Designing a small helical binder for cytochrome C

The target is cytochrome C from Pseudomonadota: MKSALPLIVLIMTAANFARAETILLPDDPTFVKLGKVIYDSECAACHGPNLEGQPNWNVRKADGKLPAPPQDETGHTWHHSETQIFEMTKYGIQKFAGPDYKTDMPAFEKKLTDAEIIAVLSYIKSRWPSDVRARNTKMSGG

The starting minibinder is: MTDDEIDALARRLREAIDTDPEAQRKFKRKIAARQGVDADGEVPNDMRAFAQAFAEMLREAVEEAQ

This is the structural model for those sequences.
Amino acid sequence: MKSALPLIVLIMTAANFARAETILLPDDPTFVKLGKVIYDSECAACHGPNLEGQPNWNVRKADGKLPAPPQDETGHTWHHSETQIFEMTKYGIQKFAGPDYKTDMPAFEKKLTDAEIIAVLSYIKSRWPSDVRARNTKMSGG
Amino acid sequence: MTDDEIDALARRLREAIDTDPEAQRKFKRKIAARQGVDADGEVPNDMRAFAQAFAEMLREAVEEAQ
């Protein structure tokens, strides 16, 4: 991409090319409803049906693993860009946290399609208060 | 429409995109349109355009079922 053109073109290029894209669709009601179905079937057993996570989620268990964190605004998911959350969900947390990181969170690459992963993450994001959603969208390039 | 019905429609749509040439062409056209490129050429990989195209086709399937 030739983003190195003169300053005037660079400014118009930034305005005309989409900003670094957000990929989640938390405002699409039908897509969010699909995301909820997937969340209830694939995520809720660990992360809670109300996104509340497990008791004592911030205290390591005897095996060195953390319990499943909340997926609402009280957890840490919204601190990551949408692309980072997608990649961690698809490829697994250990690929990003290192091989010594102990986790029960599976990689979903072989179980969910990309659209299904985006749908479940869109549902999760739709549950965040509007100010948290906006901050996450801004940090994601939106 | 119920959660189970939406899930079934989404699974059928996913399978159609994988196997039905007409559904594949429609999906590719929607992805291309969101990027301002010709669907007959190479269509760049863009996860947002992909998600939006799938969501739009899902909405259409929901409307047709009602």
């Amino acid at each position: 991409m030739k983003s190195a053109l003169p300053l005037i073109v660079l400014i118009m290029t930034a305005a005309n090319f989409a900003r670094a894209e957000t990929i989640l669709l938390p405002d699409d009601p039908t897509f969010v409803k699909l995301g909820k179905v997937i969340y209830d079937s694939e995520c809720a057993a660990c992360h809670g049906p109300n996104l509340e996570g497990q008791p004592n989620w911030n205290v390591r268990k005897a095996d060195g693993k953390l319990p499943a964190p909340p997926q609402d605004e009280t957890g840490h998911t919204w601190h990551h860009s949408e692309t980072q959350i997608f990649e961690m969900t698809k490829y697994g947390i250990q690929k990003f946290a290192g091989p010594d990181y102990k986790t029960d969170m599976p990689a979903f690459e072989k179980k969910l399609t990309d659209a299904e992963i985006i749908a479940v993450l869109s549902y999760i994001k739709s549950r965040w208060p509007s100010d948290v959603r906006a901050r996450n969208t801004k940090m994601s390039g939106g | 429409m119920t959660d189970d019905e939406i899930d079934a429609l989404a699974r059928r749509l996913r399978e159609a995109i994988d196997t039905d040439p007409e559904a594949q062409r429609k999906f590719k056209r929607k992805i291309a349109a969101r990027q301002g490129v010709d669907a007959d050429g190479e269509v760049p990989n863009d996860m947002r355009a992909f998600a939006q195209a799938f969501a739009e086709m899902l909405r259409e399937a929901v409307e047709e079922a009602q």

All the structures and effects on binding described here are a computer model's predictions, presumably sensible but never measured.

Round 1 makes the binder replacements D3M/V62L. D3, in helix 1, rests against target V37 near the like-charged D40, while V62, in helix 3, only grazes target T30. The pair is predicted to be very harmful. The model no longer places the binder with confidence, so there are no contacts to explain the loss, and neither replacement can be singled out. The start remains the working design.

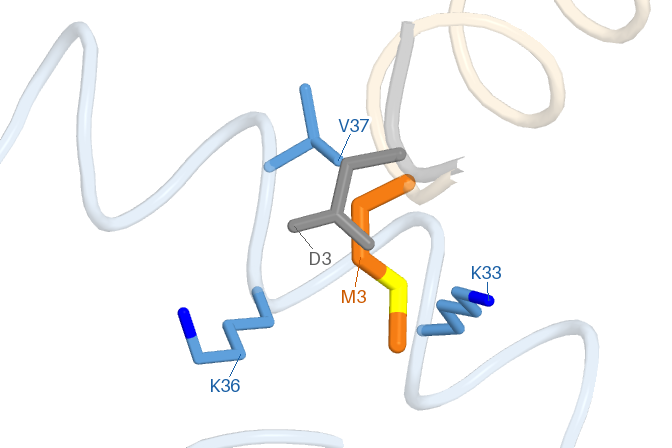
D3M laid onto the earlier pose near target K33, K36 and V37, with the old side chain in gray, the new one in orange and target residues in blue. Each close-up shows one of several predicted models, with close polar atoms joined by dashes; a bond that most other predictions lack is treated as absent in the text.

Round 2 tries I6L/R14Q in helix 1, where I6 lies against target K33 and L34, and R14 against target T113. This variant is predicted to bind much more tightly and becomes the working design. Both new side chains keep the same partners, but binder R11 now touches target E116 and hydrogen bonds to the backbone of target K111. That may be part of the gain, though the credit cannot be divided between the replacements.

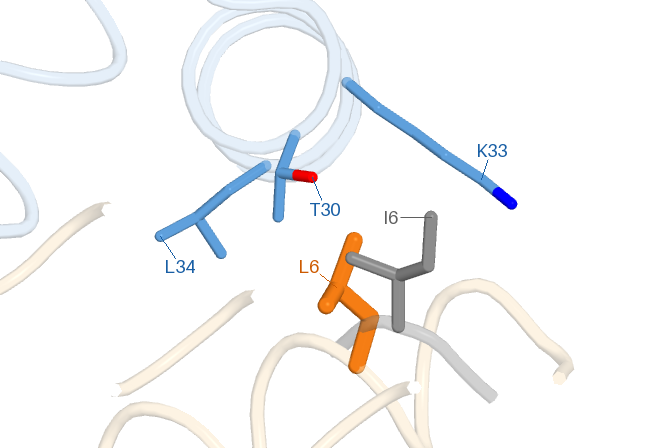
I6L beside target T30, K33 and L34.

Round 3 is A10M, enlarging a helix 1 alanine that touches target L34. It scores about level with the working design and is not kept. Methionine reaches further, to target A115 and E116, while binder R11 loses its recently formed contacts. The gains and losses may simply cancel.

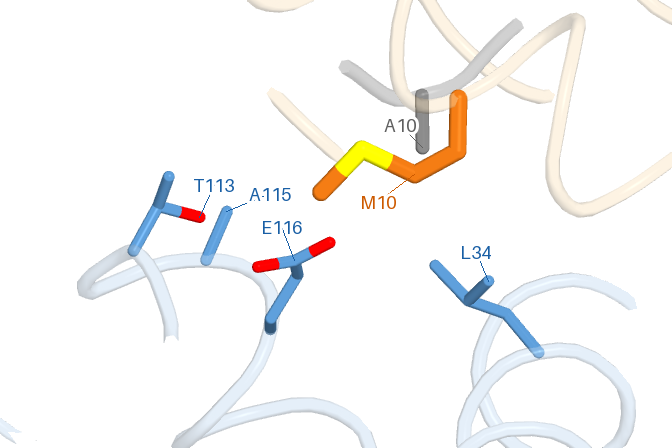
A10M among target L34, T113, A115 and E116.

Round 4 moves to helix 3 with F54L, replacing a ring that sits against target F31 and A115. The change is expected to reduce affinity sharply. Leucine keeps A115 but loses F31, and binder A51 and Q52 come away from target L25. The large aromatic ring probably helps seat this whole stretch of helix on the target's nonpolar surface.

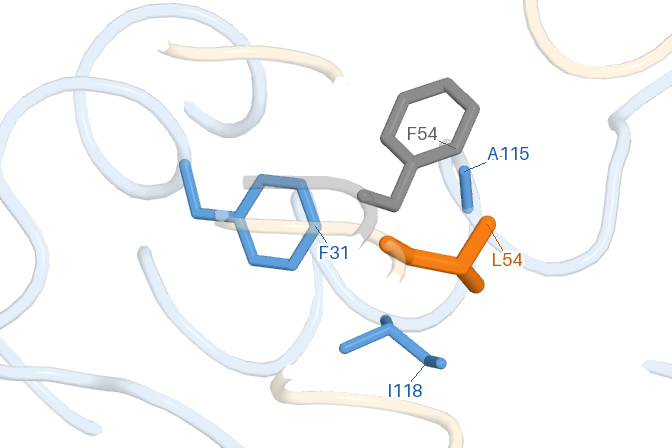
F54L with target F31, A115 and I118.

Round 5 reverses a charge with D7R. The helix 1 aspartate lies close to target E116, which is also negative. The replacement is predicted to boost binding and is carried forward. Arginine lies along target V37 and I38, hydrogen bonds to S41 and forms a salt bridge with E42. It likely helps both by removing a repulsion and by offering a long stem to the nonpolar residues and a positive tip to the acid.

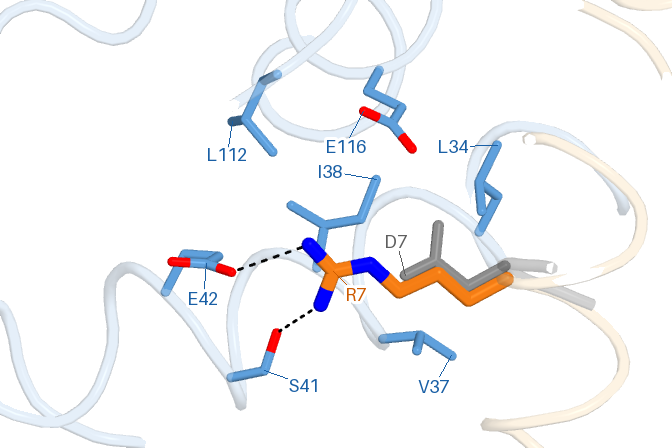
D7R and its target surroundings, including V37, I38, S41, E42 and E116.

Round 6 tests A55I, at a helix 3 alanine facing target F31. The variant scores below the working design, even though isoleucine adds contacts with target D28 and T30. The space here may be too tight for a bulky branched side chain, so that touching more does not mean fitting better.

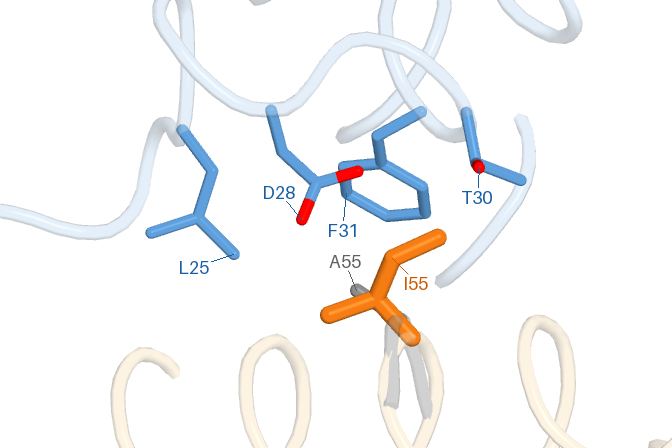
A55I near target L25, D28, T30 and F31.

Round 7 brings F50L to helix 3, where the ring covers target D114, A115 and I118. The replacement is predicted to be harmless, but with no clear gain it is left behind. Leucine makes no lasting contact with the target, which suggests that F50 contributes less than its contacts imply.

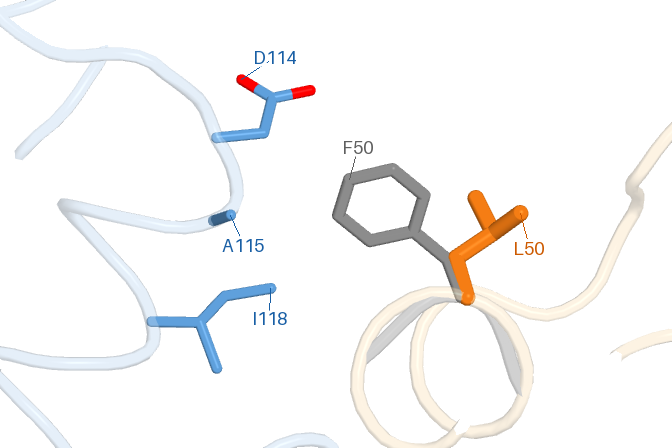
F50L beside target D114, A115 and I118.

Round 8 is L58P, at a helix 3 leucine that leans on target T30 and L34. It is predicted to diminish binding severely, and no reliable bound arrangement emerges. Proline lacks the backbone hydrogen that a helix uses for bonding, so it probably distorts helix 3 as well as removing leucine's packing.

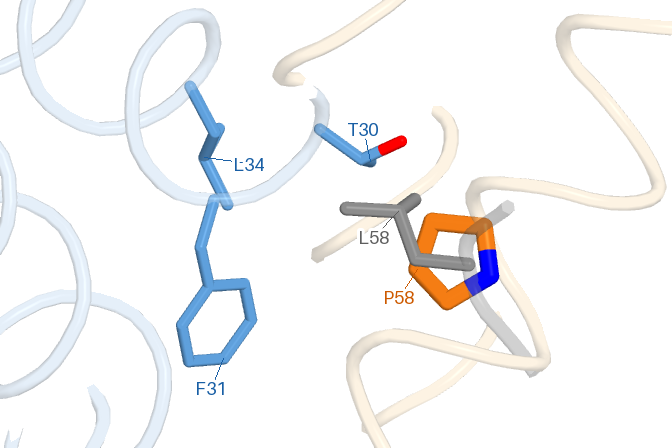
L58P with target T30, F31 and L34.

Round 9 tries R48L near the start of helix 3. The arginine touches target T22 and I23 and hydrogen bonds to the side chain and backbone of T22. Predicted binding is essentially unchanged, and R48 stays. Leucine touches the same residues without the hydrogen bonds, so those bonds seem to add little, perhaps because water can satisfy them equally well.

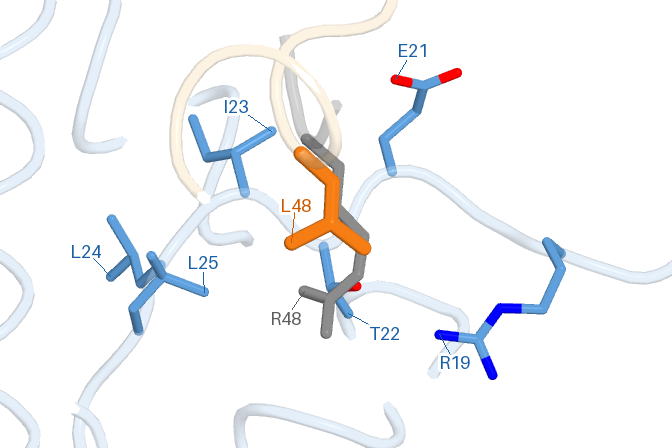
R48L along the target loop that includes E21, T22, I23 and L24.

Round 10 returns to the alanine facing target F31, with A55W. This variant is predicted to bind far more weakly. Tryptophan touches target D28 and F31, but binder F54 loses its hold on F31 and binder R59 loses its salt bridge to D28. The big ring appears to wedge its neighbors away from their partners.

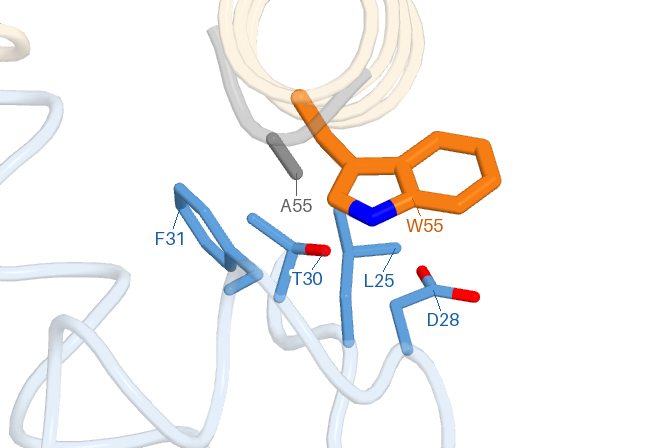
A55W near target L25, D28, T30 and F31.

Round 11 makes F50K, putting a positive charge where the ring meets target D114, A115 and I118. The effect on affinity is expected to be neutral, and the working design stands. Lysine finds no stable partner, not even the acidic D114, while binder R48 picks up a hydrogen bond to the backbone of target L24. Again the ring looks dispensable.

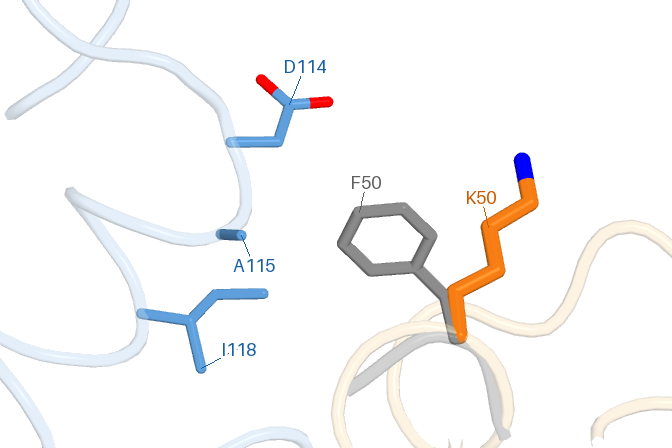
F50K beside target D114, A115 and I118.

Round 12 makes I31M in the binder's helix 2, at a position with no persistent target contact. It is predicted to be helpful and joins the working design. Methionine does not engage the target either, although binder M47 now reaches target I118. A shift in how the binder's helices pack together is possible, but the contacts do not really explain the result.

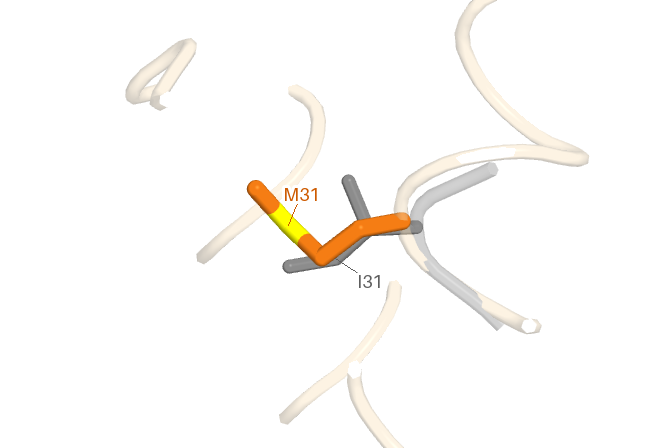
I31M in the binder, with no target residue near enough to draw.

Round 13 combines L6E/R11A in helix 1. L6 sits against target K33 and L34. R11 touches target T113, forms a salt bridge with E116 and hydrogen bonds to the K111 backbone. The pair is expected to reduce affinity. Glutamate gains a salt bridge to K33 but gives up L34, and alanine keeps none of arginine's contacts. The new charge pair apparently cannot cover these losses, though this round alone cannot say which matters more.

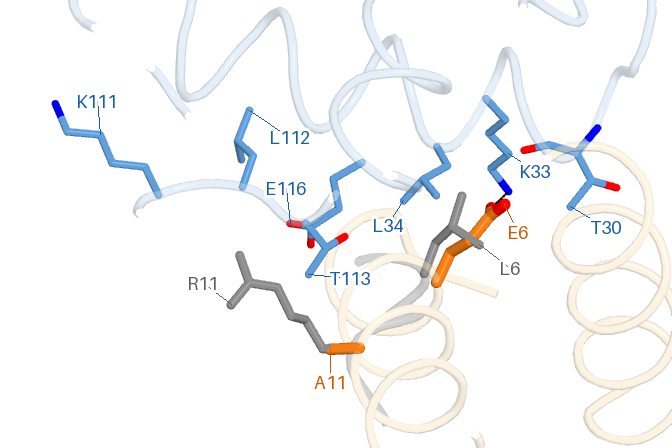
L6E/R11A with target residues including K33, L34, K111, T113 and E116.

Round 14 pairs F50I/L58G, changing the ring over target D114, A115 and I118 and the leucine against target T30. The variant scores far below the working design. Neither new residue holds on to the target, and binder M47 loses target I118. Glycine is the likelier cause, since it tends to loosen helices and position 50 has tolerated other replacements, but it is not tested alone.

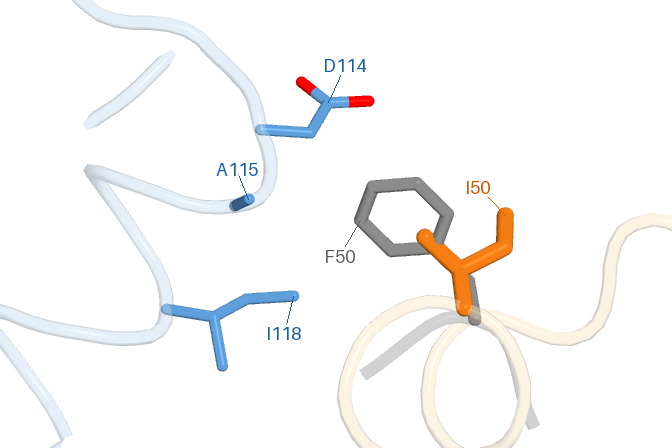
F50I beside target D114, A115 and I118.

Round 15 tries L6A/F54V. L6 contacts target K33 and L34, and F54 contacts target F31 and A115. Together the replacements are predicted to be very harmful. Alanine only brushes L34, and valine keeps F31 but loses A115. Reduced nonpolar packing is the probable reason. That agrees with F54L, although the share due to each position is unknown.

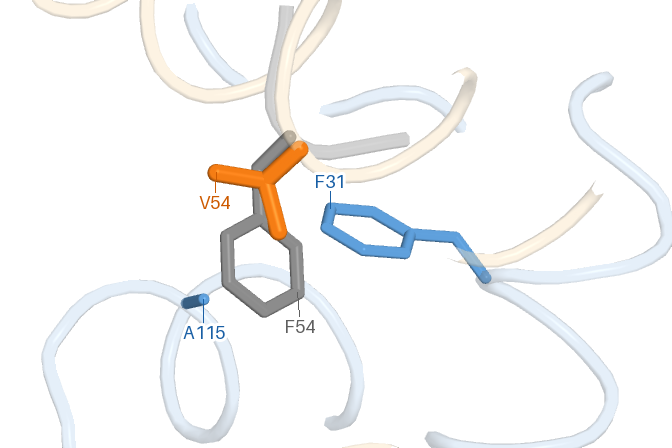
F54V with target F31 and A115.

Round 16 makes D3I/R11N, where D3 touches target V37 and R11 engages target K111, T113 and E116. The variant is predicted to bind more weakly. Isoleucine still rests on V37, while the short asparagine hardly reaches E116. The most visible loss is at position 11, but either replacement could be responsible.

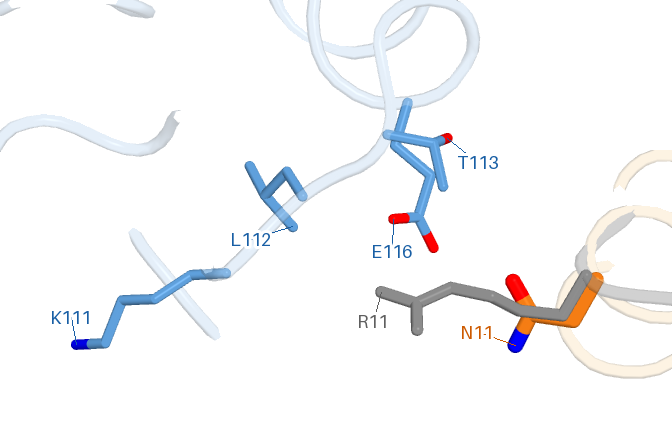
R11N, from the D3I/R11N pair, near target K111, L112, T113 and E116.

Round 17 takes R11N alone, replacing the same link to target K111, T113 and E116. It is predicted to be harmless, though it is not adopted. Asparagine again only skims E116, but this time binder R7 forms a salt bridge with that glutamate and may compensate. The previous loss therefore seems to come from D3I or the combination, for reasons the contacts leave unclear. The result also casts more suspicion on L6E in round 13.

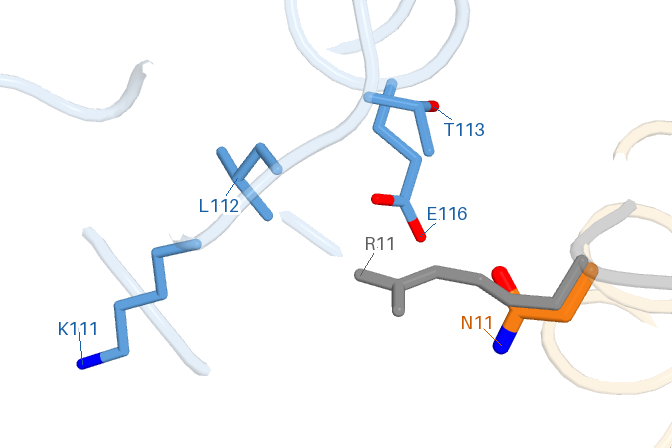
R11N alone near target K111, L112, T113 and E116.

Round 18 tests D46N/A55V. D46, in a binder loop, lies near the like-charged target E21, and A55 faces target F31. The variant scores on a par with the working design and is not kept. Asparagine hydrogen bonds to E21, valine adds target D28 and T30, and binder M47 trades its contact with target I118 for a backbone hydrogen bond to E21. Relief from repulsion may offset mild crowding at position 55, or both replacements may be neutral.

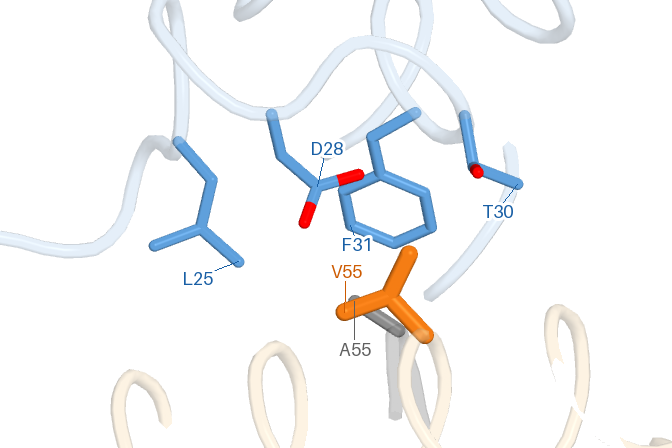
A55V near target L25, D28, T30 and F31.

The best design overall is the one from round 12, carrying I6L/D7R/R14Q/I31M. It is predicted to bind far more tightly than the start, and its interface is modelled with confidence.

Its sequence is: MTDDELRALARRLQEAIDTDPEAQRKFKRKMAARQGVDADGEVPNDMRAFAQAFAEMLREAVEEAQ

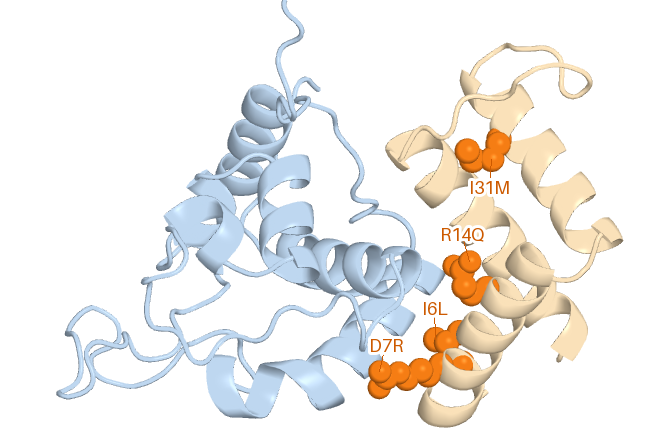
The whole final complex, with the target in pale blue, the binder in pale orange and the I6L/D7R/R14Q/I31M side chains as orange spheres.

The predictions favor a binder that lays helices 1 and 3 across the target's nonpolar residues and meets the nearby acids with positive charges. On helix 3, that means an aromatic ring at position 54 against target F31 and A115, a small residue such as alanine at 55, and a helix-friendly leucine at 58, with R59 pairing with target D28. On helix 1, they favor arginine at 7, reaching target S41 and E42, and a sizable nonpolar residue at 6 against target L34. Leucine at 6 is favored together with glutamine at 14, and methionine at binder position 31 is predicted to help without touching the target.

Binder positions 10, 11, 48 and 50 tolerate the single replacements tried, however busy their contacts look. The predictions argue against a negative charge at 7, a smaller side chain at 54, bulk at 55 and proline at 58. With less certainty, because the evidence comes from paired replacements, they also discourage glycine at 58, a small or acidic residue at 6, and a nonpolar residue in place of binder D3.